An isoleucine on a helix, flanked by another isoleucine and a nearby leucine, marks the site addressed here on an HPr family phosphocarrier protein from Oscillospiraceae. The binder is a nanobody. All structures are computed, and effects on binding are judged from the modelled interfaces rather than measured.

Target: MYSTNIAISGIEKARAFVALTAKYPQIKITLNHNEYSIDAHSIIGILSLDLSKPIYLEAESDDMDAFIEELKPFTV

Starting nanobody: EVQLVESGGGLVQPGGSLTLSCAASGSISRFKVVAWYRQAPGKKRELVAGISSSGIAVYMDSVKGRFTISRDNAKNSVYLQMNSLRAEDTAVYYCTAHQLIRGSPRLPSYWGQGTLVTVSS

This is the structural model for those sequences.
Amino acid sequence: MYSTNIAISGIEKARAFVALTAKYPQIKITLNHNEYSIDAHSIIGILSLDLSKPIYLEAESDDMDAFIEELKPFTV
Amino acid sequence: EVQLVESGGGLVQPGGSLTLSCAASGSISRFKVVAWYRQAPGKKRELVAGISSSGIAVYMDSVKGRFTISRDNAKNSVYLQMNSLRAEDTAVYYCTAHQLIRGSPRLPSYWGQGTLVTVSS
Repeated sequence: MYSTNIAISGIEKARAFVALTAKYPQIKITLNHNEYSIDAHSIIGILSLDLSKPIYLEAESDDMDAFIEELKPFTV
Repeated sequence: EVQLVESGGGLVQPGGSLTLSCAASGSISRFKVVAWYRQAPGKKRELVAGISSSGIAVYMDSVKGRFTISRDNAKNSVYLQMNSLRAEDTAVYYCTAHQLIRGSPRLPSYWGQGTLVTVSS
């Protein structure tokens, strides 16, 4: 289990984050904010969150090293 | 219960334009995201565009710069302006609305019946 807070501020970061999650469909990724949880592989779900605030990310997989490295630009 | 009804589909020449409309029977202001999907014959349904309640819009790469999604909460309506249409845009277009459930990862959605867009010379 890996967890961190991320920021997806603005349309370009949101698009980049969606592209990142699409590269790792095997990783179970949950985004959490204000009692809402959504599947990070759902672009509709991501759009439904308040992206002006930090979001708590949880990821679960046997092999996440590449994902964690690519996630660093979003980590706060 | 909310019902979504699409209109504005039809036959258009390549390079032409269409505006799709989606009328809701109830208030759409409570939905976090409204979106358009399409399904071409023999293809899987795909997201075309979505727009959040704060006005953030996303588009699939193949339609970016040609299509514009908008929502008008006062009129309970969603629009998709489609410009520079191509033959590959031929599909049934569906209006959708999505809301969050507190304490649950579910994202309930409502779907219209669809409107056909045919782009052919």

Numbering runs sequentially along each chain, not by an antibody scheme. That central isoleucine is target Ile44, initially met by binder Val33, Leu47, His98 and Leu107. Each variant makes substitutions in the best nanobody so far, called the incumbent.

## Variant 1

Binder Arg102 in CDR3 touches target Tyr36 and forms a salt bridge with Glu35, while Pro105 grazes target Ser37. What does Arg102Pro/Pro105Val do?

Result: It ranks about level, and the starting design stays. Pro102 keeps both neighbours without the salt bridge, and Val105 rests against target Ser37. The loss and gain may cancel.

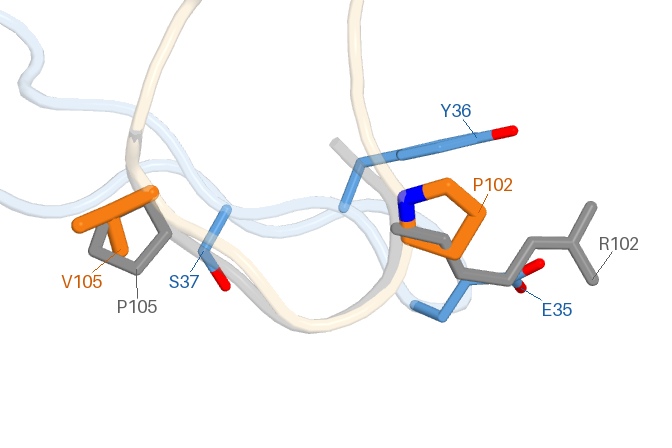
Arg102Pro/Pro105Val beside target Glu35, Tyr36 and Ser37, with old side chains gray, new ones orange and target residues blue. These views use one predicted model apiece and draw its polar contacts as dashes; some don't hold up in repeat predictions, and the text doesn't count them.

## Variant 2

In CDR2, Ile56 touches target Ile11 and Leu47, and Val58 touches target Ile43 and Leu47. How does Ile56Met/Val58Met/Pro105Asn fare?

Result: It is expected to be a stronger binder and becomes the incumbent. Met56 adds target Gly10 and Leu51; Met58 adds target Ile11, Ala14, Arg15 and Val18; Asn105 meets target Ser37. Long, flexible methionines plausibly reach helical surface that the shorter residues miss.

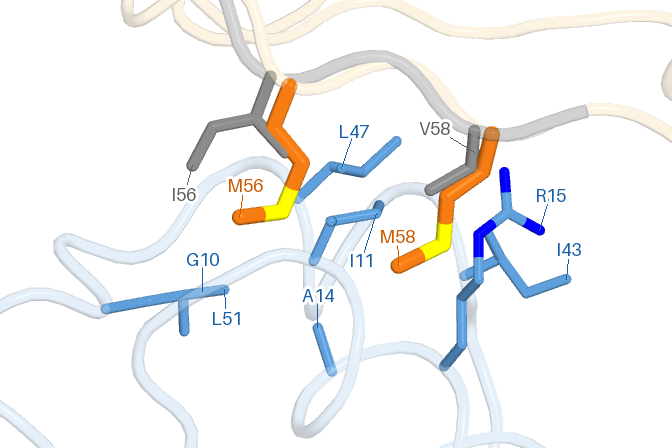
Ile56Met/Val58Met among target Gly10, Ile11, Ala14, Arg15, Ile43, Leu47 and Leu51.

## Variant 3

Val33 in CDR1 contacts target Ile44, Leu47 and Ser48, and Asn105 lies against target Ser37. What follows from Val33Ala/Asn105Val?

Result: The pair ranks higher and is carried forward. Ala33 retains only target Leu47, Val105 keeps target Ser37, and binder Leu107 gains target Gly45. Alanine may let the surfaces settle together, or valine may better suit the target strand; their effects are not separated.

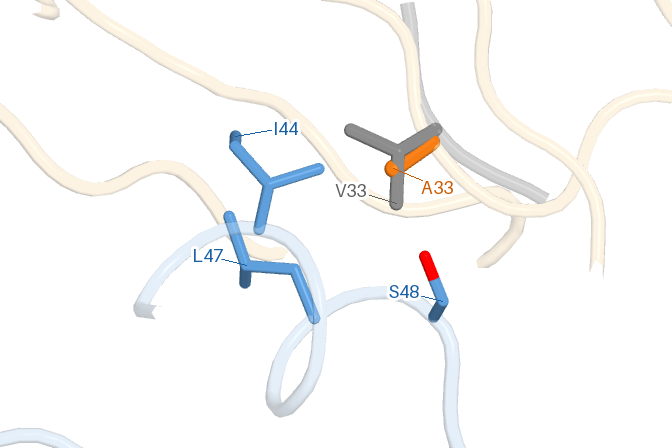
Val33Ala facing target Ile44, Leu47 and Ser48.

## Variant 4

Ala33 touches target Leu47, while Met58 spans the target helices bearing Ala14 and Ile43. What happens with Ala33Val/Met58Gly?

Result: It ranks far lower and is dropped. No reliable binding arrangement emerges, so new contacts cannot be read. Since earlier designs accommodate Val33, losing the methionine side chain is the likelier cause.

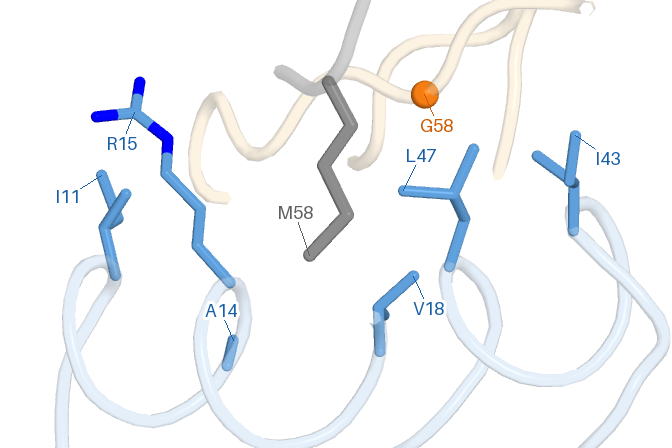
Met58Gly with target Ile11, Ala14, Arg15, Val18, Ile43 and Leu47.

## Variant 5

Ser52 in CDR2 rests against target Leu47, whereas Pro108 in CDR3 has no consistent target contact. Where does Ser52Asn/Pro108Asp rank?

Result: Far higher, and both substitutions are kept. Asn52 hydrogen-bonds to the backbone of target Leu47, while Asp108 still lacks a steady partner. Binder Ala33, Met58 and Leu107 give up packing with target Leu47, Ile11 and Gly45, respectively. The new bond probably outweighs these losses, though Asp108 could act indirectly.

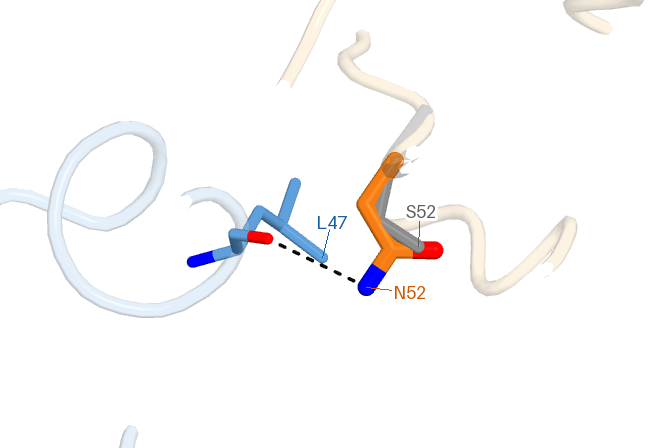
Ser52Asn next to target Leu47.

## Variant 6

Met56 now covers target Gly10, Ile11, Ala14, Leu47 and Leu51, and Met58 covers target Ala14, Arg15, Val18, Ile43 and Leu47. What is the effect of Met56Leu/Met58Leu?

Result: The change is expected to reduce affinity, so the methionines stay. Leu56 holds only target Ile11 and Ala14, and Leu58 loses target Ala14 and Val18. Leucine is also hydrophobic, which suggests that reach and shape matter here.

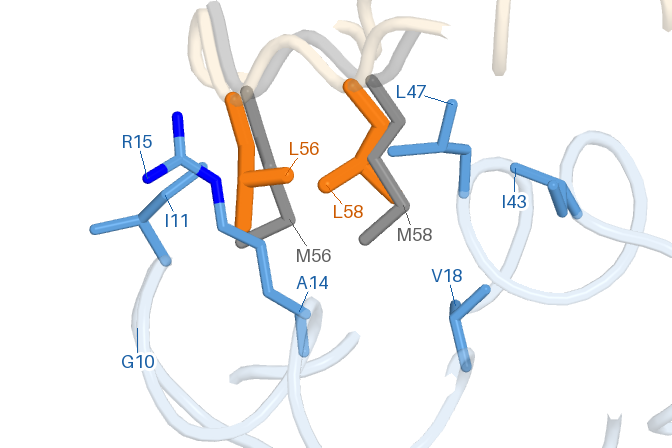
Met56Leu/Met58Leu against target Gly10, Ile11, Ala14, Arg15, Val18, Ile43 and Leu47.

## Variant 7

Ala33 only skims target Ile44, Leu47 and Ser48, and Leu107 in CDR3 leans on target Ile44. How does Ala33Leu/Leu107Ile compare?

Result: A much weaker binder is expected, and the incumbent stands. Leu33 engages all three residues, Ile107 adds target Ile38, and binder Asp61 forms a salt bridge with target Arg15. However, binder Ala35, Asn52 and Met56 each lose packing. Extra bulk near the centre may displace more useful contacts.

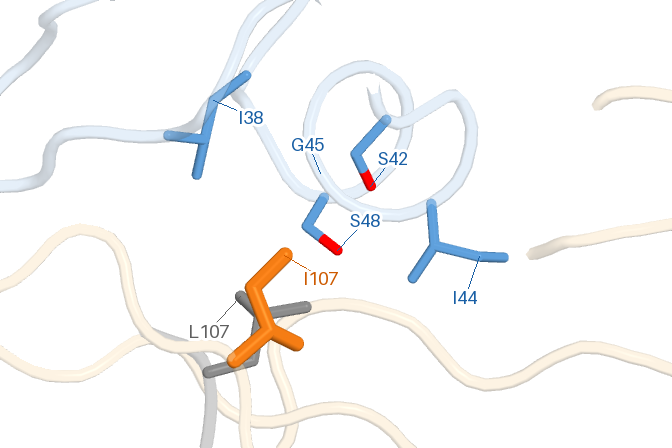
Leu107Ile near target Ile38, Ser42, Ile44, Gly45 and Ser48.

## Variant 8

Met56 and Met58 share target Ala14 and Leu47 within their broad footprint. What does restoring the starting residues, Met56Ile/Met58Val, do?

Result: The reversion ranks far lower and is discarded. Ile56 reaches only target Ile11 and Leu47, and Val58 only target Ile43 and Leu47. This isolates the value of the methionines as a pair, probably owed to their wider coverage.

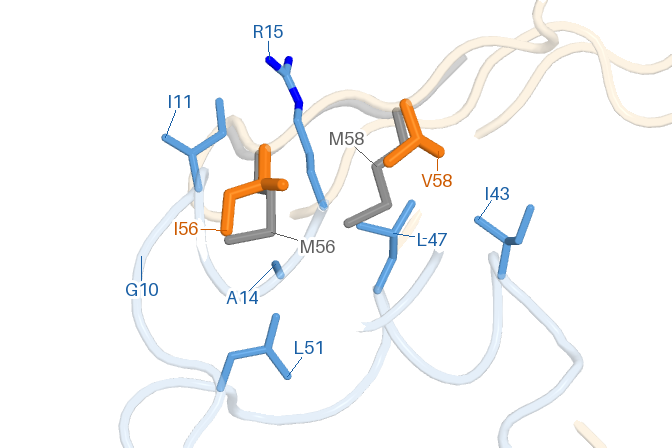
Met56Ile/Met58Val amid target Gly10, Ile11, Ala14, Arg15, Ile43, Leu47 and Leu51.

## Variant 9

Met56 extends to target Gly10 and Leu51, Ser104 brushes target Ser37, and Val105 contacts target Ser37 and Ile38. What comes of Met56Leu/Ser104His/Val105Tyr?

Result: It ranks lower and is not kept. His104 hydrogen-bonds to target Ser37, and Tyr105 to target Thr30 and Ser37. Yet Leu56 trades target Gly10 and Leu51 for Arg15, and binder Asn52 loses its hydrogen bond. The CDR2 losses may outweigh the CDR3 gains.

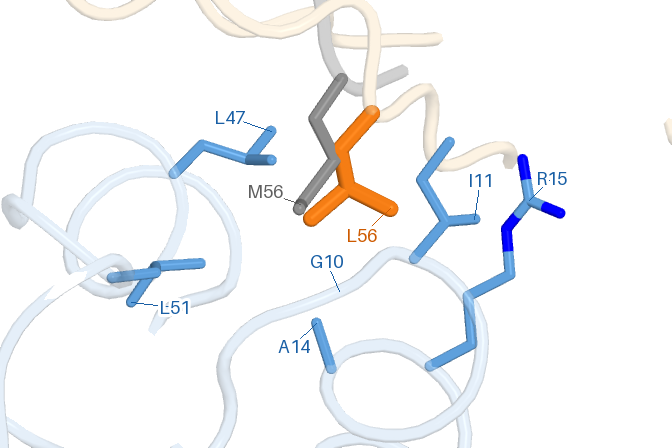
Met56Leu alongside target Gly10, Ile11, Ala14, Arg15, Leu47 and Leu51.

## Variant 10

Ala35 in CDR1 sits against target Ile44, and Met58 stretches from target Val18 to Leu47. How does Ala35Leu/Met58Leu perform?

Result: Affinity is expected to fall sharply, leaving the incumbent in place. Leu35 touches target Ile44, but the binder's framework Leu47 no longer does. Leu58 gains target Ile11 while losing Ala14, Val18 and Leu47. Central crowding and shorter reach could both contribute.

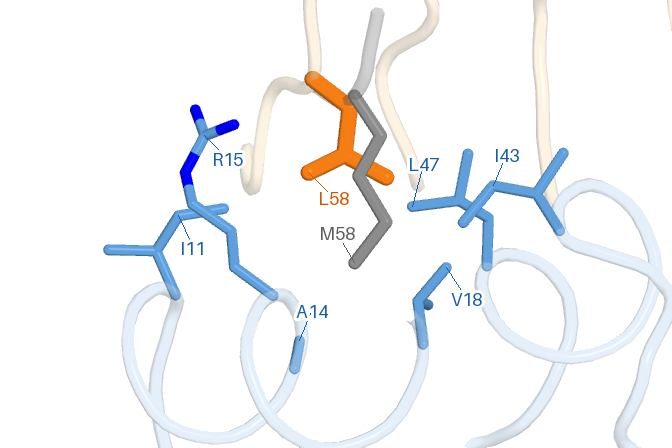
Met58Leu with target Ile11, Ala14, Arg15, Val18, Ile43 and Leu47.

## Variant 11

Asn52 bonds to the backbone of target Leu47, a residue that binder Met56 also touches. What about Asn52Leu/Met56Val?

Result: This variant ranks far lower and is set aside, with no dependable placement on the target. Leucine's side chain cannot hydrogen-bond and valine is shorter than methionine, so either might be responsible.

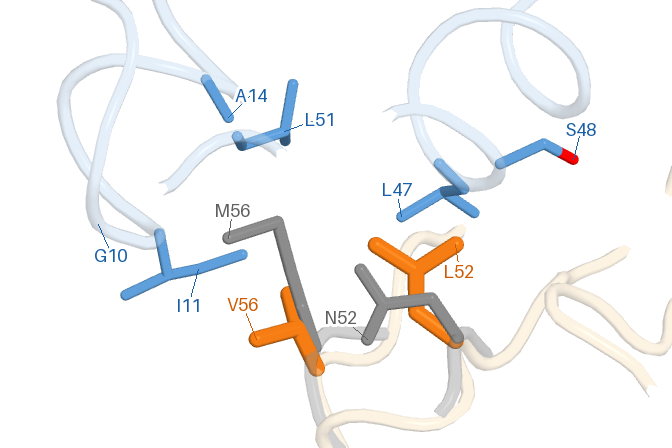
Asn52Leu/Met56Val laid onto the earlier design's pose, with target Gly10, Ile11, Ala14, Leu47, Ser48 and Leu51.

## Variant 12

Leu100 in CDR3 nestles among target Tyr36, Ser48 and Leu49, while Ser104 hardly meets target Ser37. What does Leu100His/Ser104Asp bring?

Result: It is expected to be a much weaker binder and is dropped. His100 hydrogen-bonds to target Ser48 but loses Leu49, and Asp104 remains peripheral. Polar bonds may not repay the lost hydrophobic contact, though the added charge could also matter.

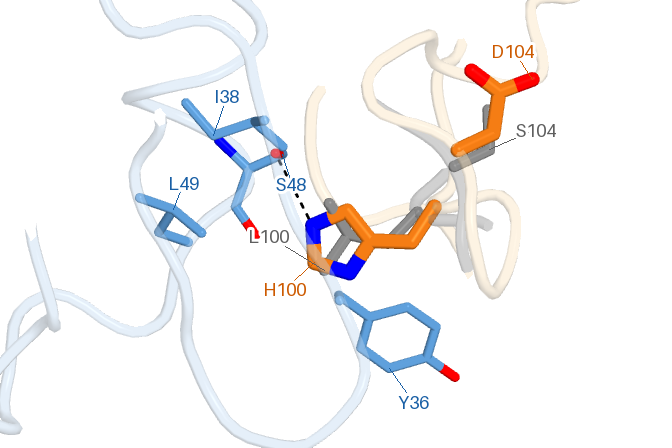
Leu100His/Ser104Asp near target Tyr36, Ile38, Ser48 and Leu49.

## Variant 13

Arg102 lies against target Glu35, and Val105 against target Ser37 and Ile38. Where does Arg102Gly/Val105Leu land?

Result: Far below the incumbent, which stays. Both new residues only graze the target, and binder Leu107 loses target Ile44. The pair seems to loosen CDR3 along the target strand.

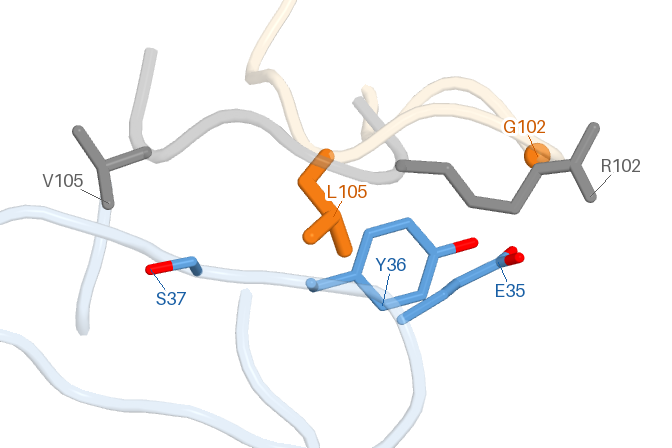
Arg102Gly/Val105Leu with target Glu35, Tyr36 and Ser37, the old binder laid onto the new pose.

## Variant 14

Ala33 lightly touches the target helix bearing Ile44, and Val105 meets the strand at target Ser37 and Ile38. What is predicted for Ala33Tyr/Val105Asn?

Result: Greatly reduced affinity is expected, and neither substitution is kept. The modelled complex is too uncertain to interpret. An earlier incumbent carries Asn105, so crowding by tyrosine is the likelier explanation.

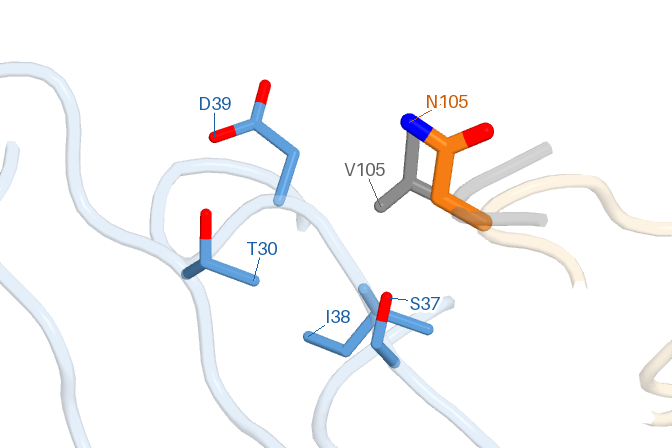
Val105Asn beside target Thr30, Ser37, Ile38 and Asp39.

## Variant 15

Asn52 engages target Leu47, and Val105 engages target Ser37 and Ile38. How does Asn52Gly/Val105Gly turn out?

Result: It ranks much lower, so both side chains remain. Gly52 loses the hydrogen bond, and Gly105 exchanges its packing for a backbone bond with target Ser37. Lost contacts and greater loop flexibility probably both count.

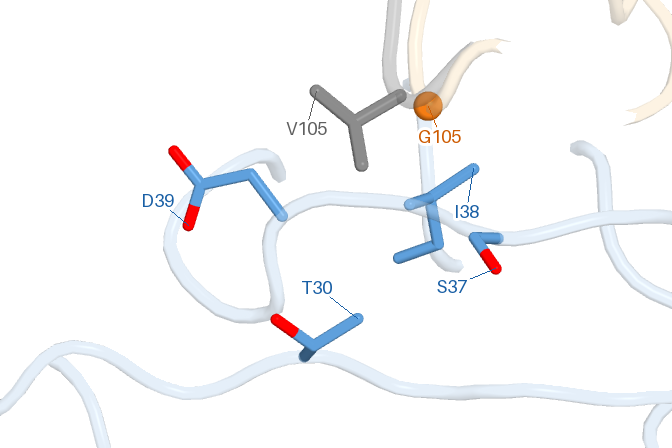
Val105Gly facing target Thr30, Ser37, Ile38 and Asp39.

## Variant 16

In CDR2, Gly50 skims target Ile44 and Leu47, and Ile51 skims target Leu47; His98 in CDR3 contacts target Ile44. What does Gly50Met/Ile51Ser/His98Val do?

Result: A far weaker binder is expected, and the incumbent holds. Met50 contacts target Ile43, Ile44 and Leu47, Val98 keeps target Ile44, and Ser51 has no steady partner. Binder Ala35 and Leu47 both lose target Ile44, suggesting that methionine displaces them, although no substitution is tested alone.

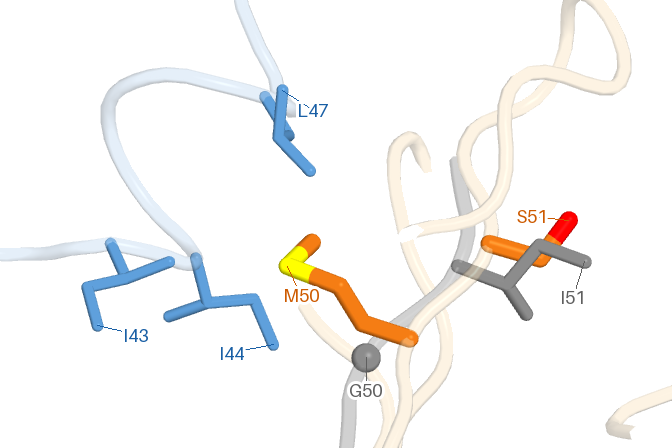
Gly50Met/Ile51Ser near target Ile43, Ile44 and Leu47.

## What does this target want?

The best design is variant 5, which ranks far above the start and carries Val33Ala/Ser52Asn/Ile56Met/Val58Met/Pro105Val/Pro108Asp. Its interface is predicted with confidence, although binder Lys64 lies near the like-charged target Arg15.

Final nanobody: EVQLVESGGGLVQPGGSLTLSCAASGSISRFKAVAWYRQAPGKKRELVAGINSSGMAMYMDSVKGRFTISRDNAKNSVYLQMNSLRAEDTAVYYCTAHQLIRGSVRLDSYWGQGTLVTVSS

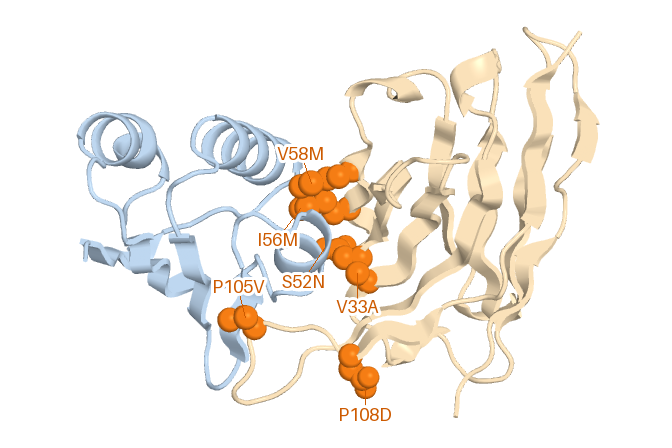
The final complex, target pale blue and binder pale orange, with side chains that differ from the start as orange spheres.

The predictions favor long, flexible hydrophobic side chains at binder positions 56 and 58, where methionines span the target's helices, and asparagine at 52 to bond with the backbone of target Leu47. Around target Ile44, they favor keeping binder Leu47, His98 and Leu107, with small residues at 33, 35 and 50. In CDR3, Leu100 and Val105 supply nonpolar packing along the target strand, with Arg102 beside target Glu35.

The predictions disfavor shortening the methionines, adding bulk around target Ile44, putting glycine at contact positions, and trading established packing for extra hydrogen bonds. Because every variant combines substitutions, these preferences are firmer for groups of positions than for any single residue.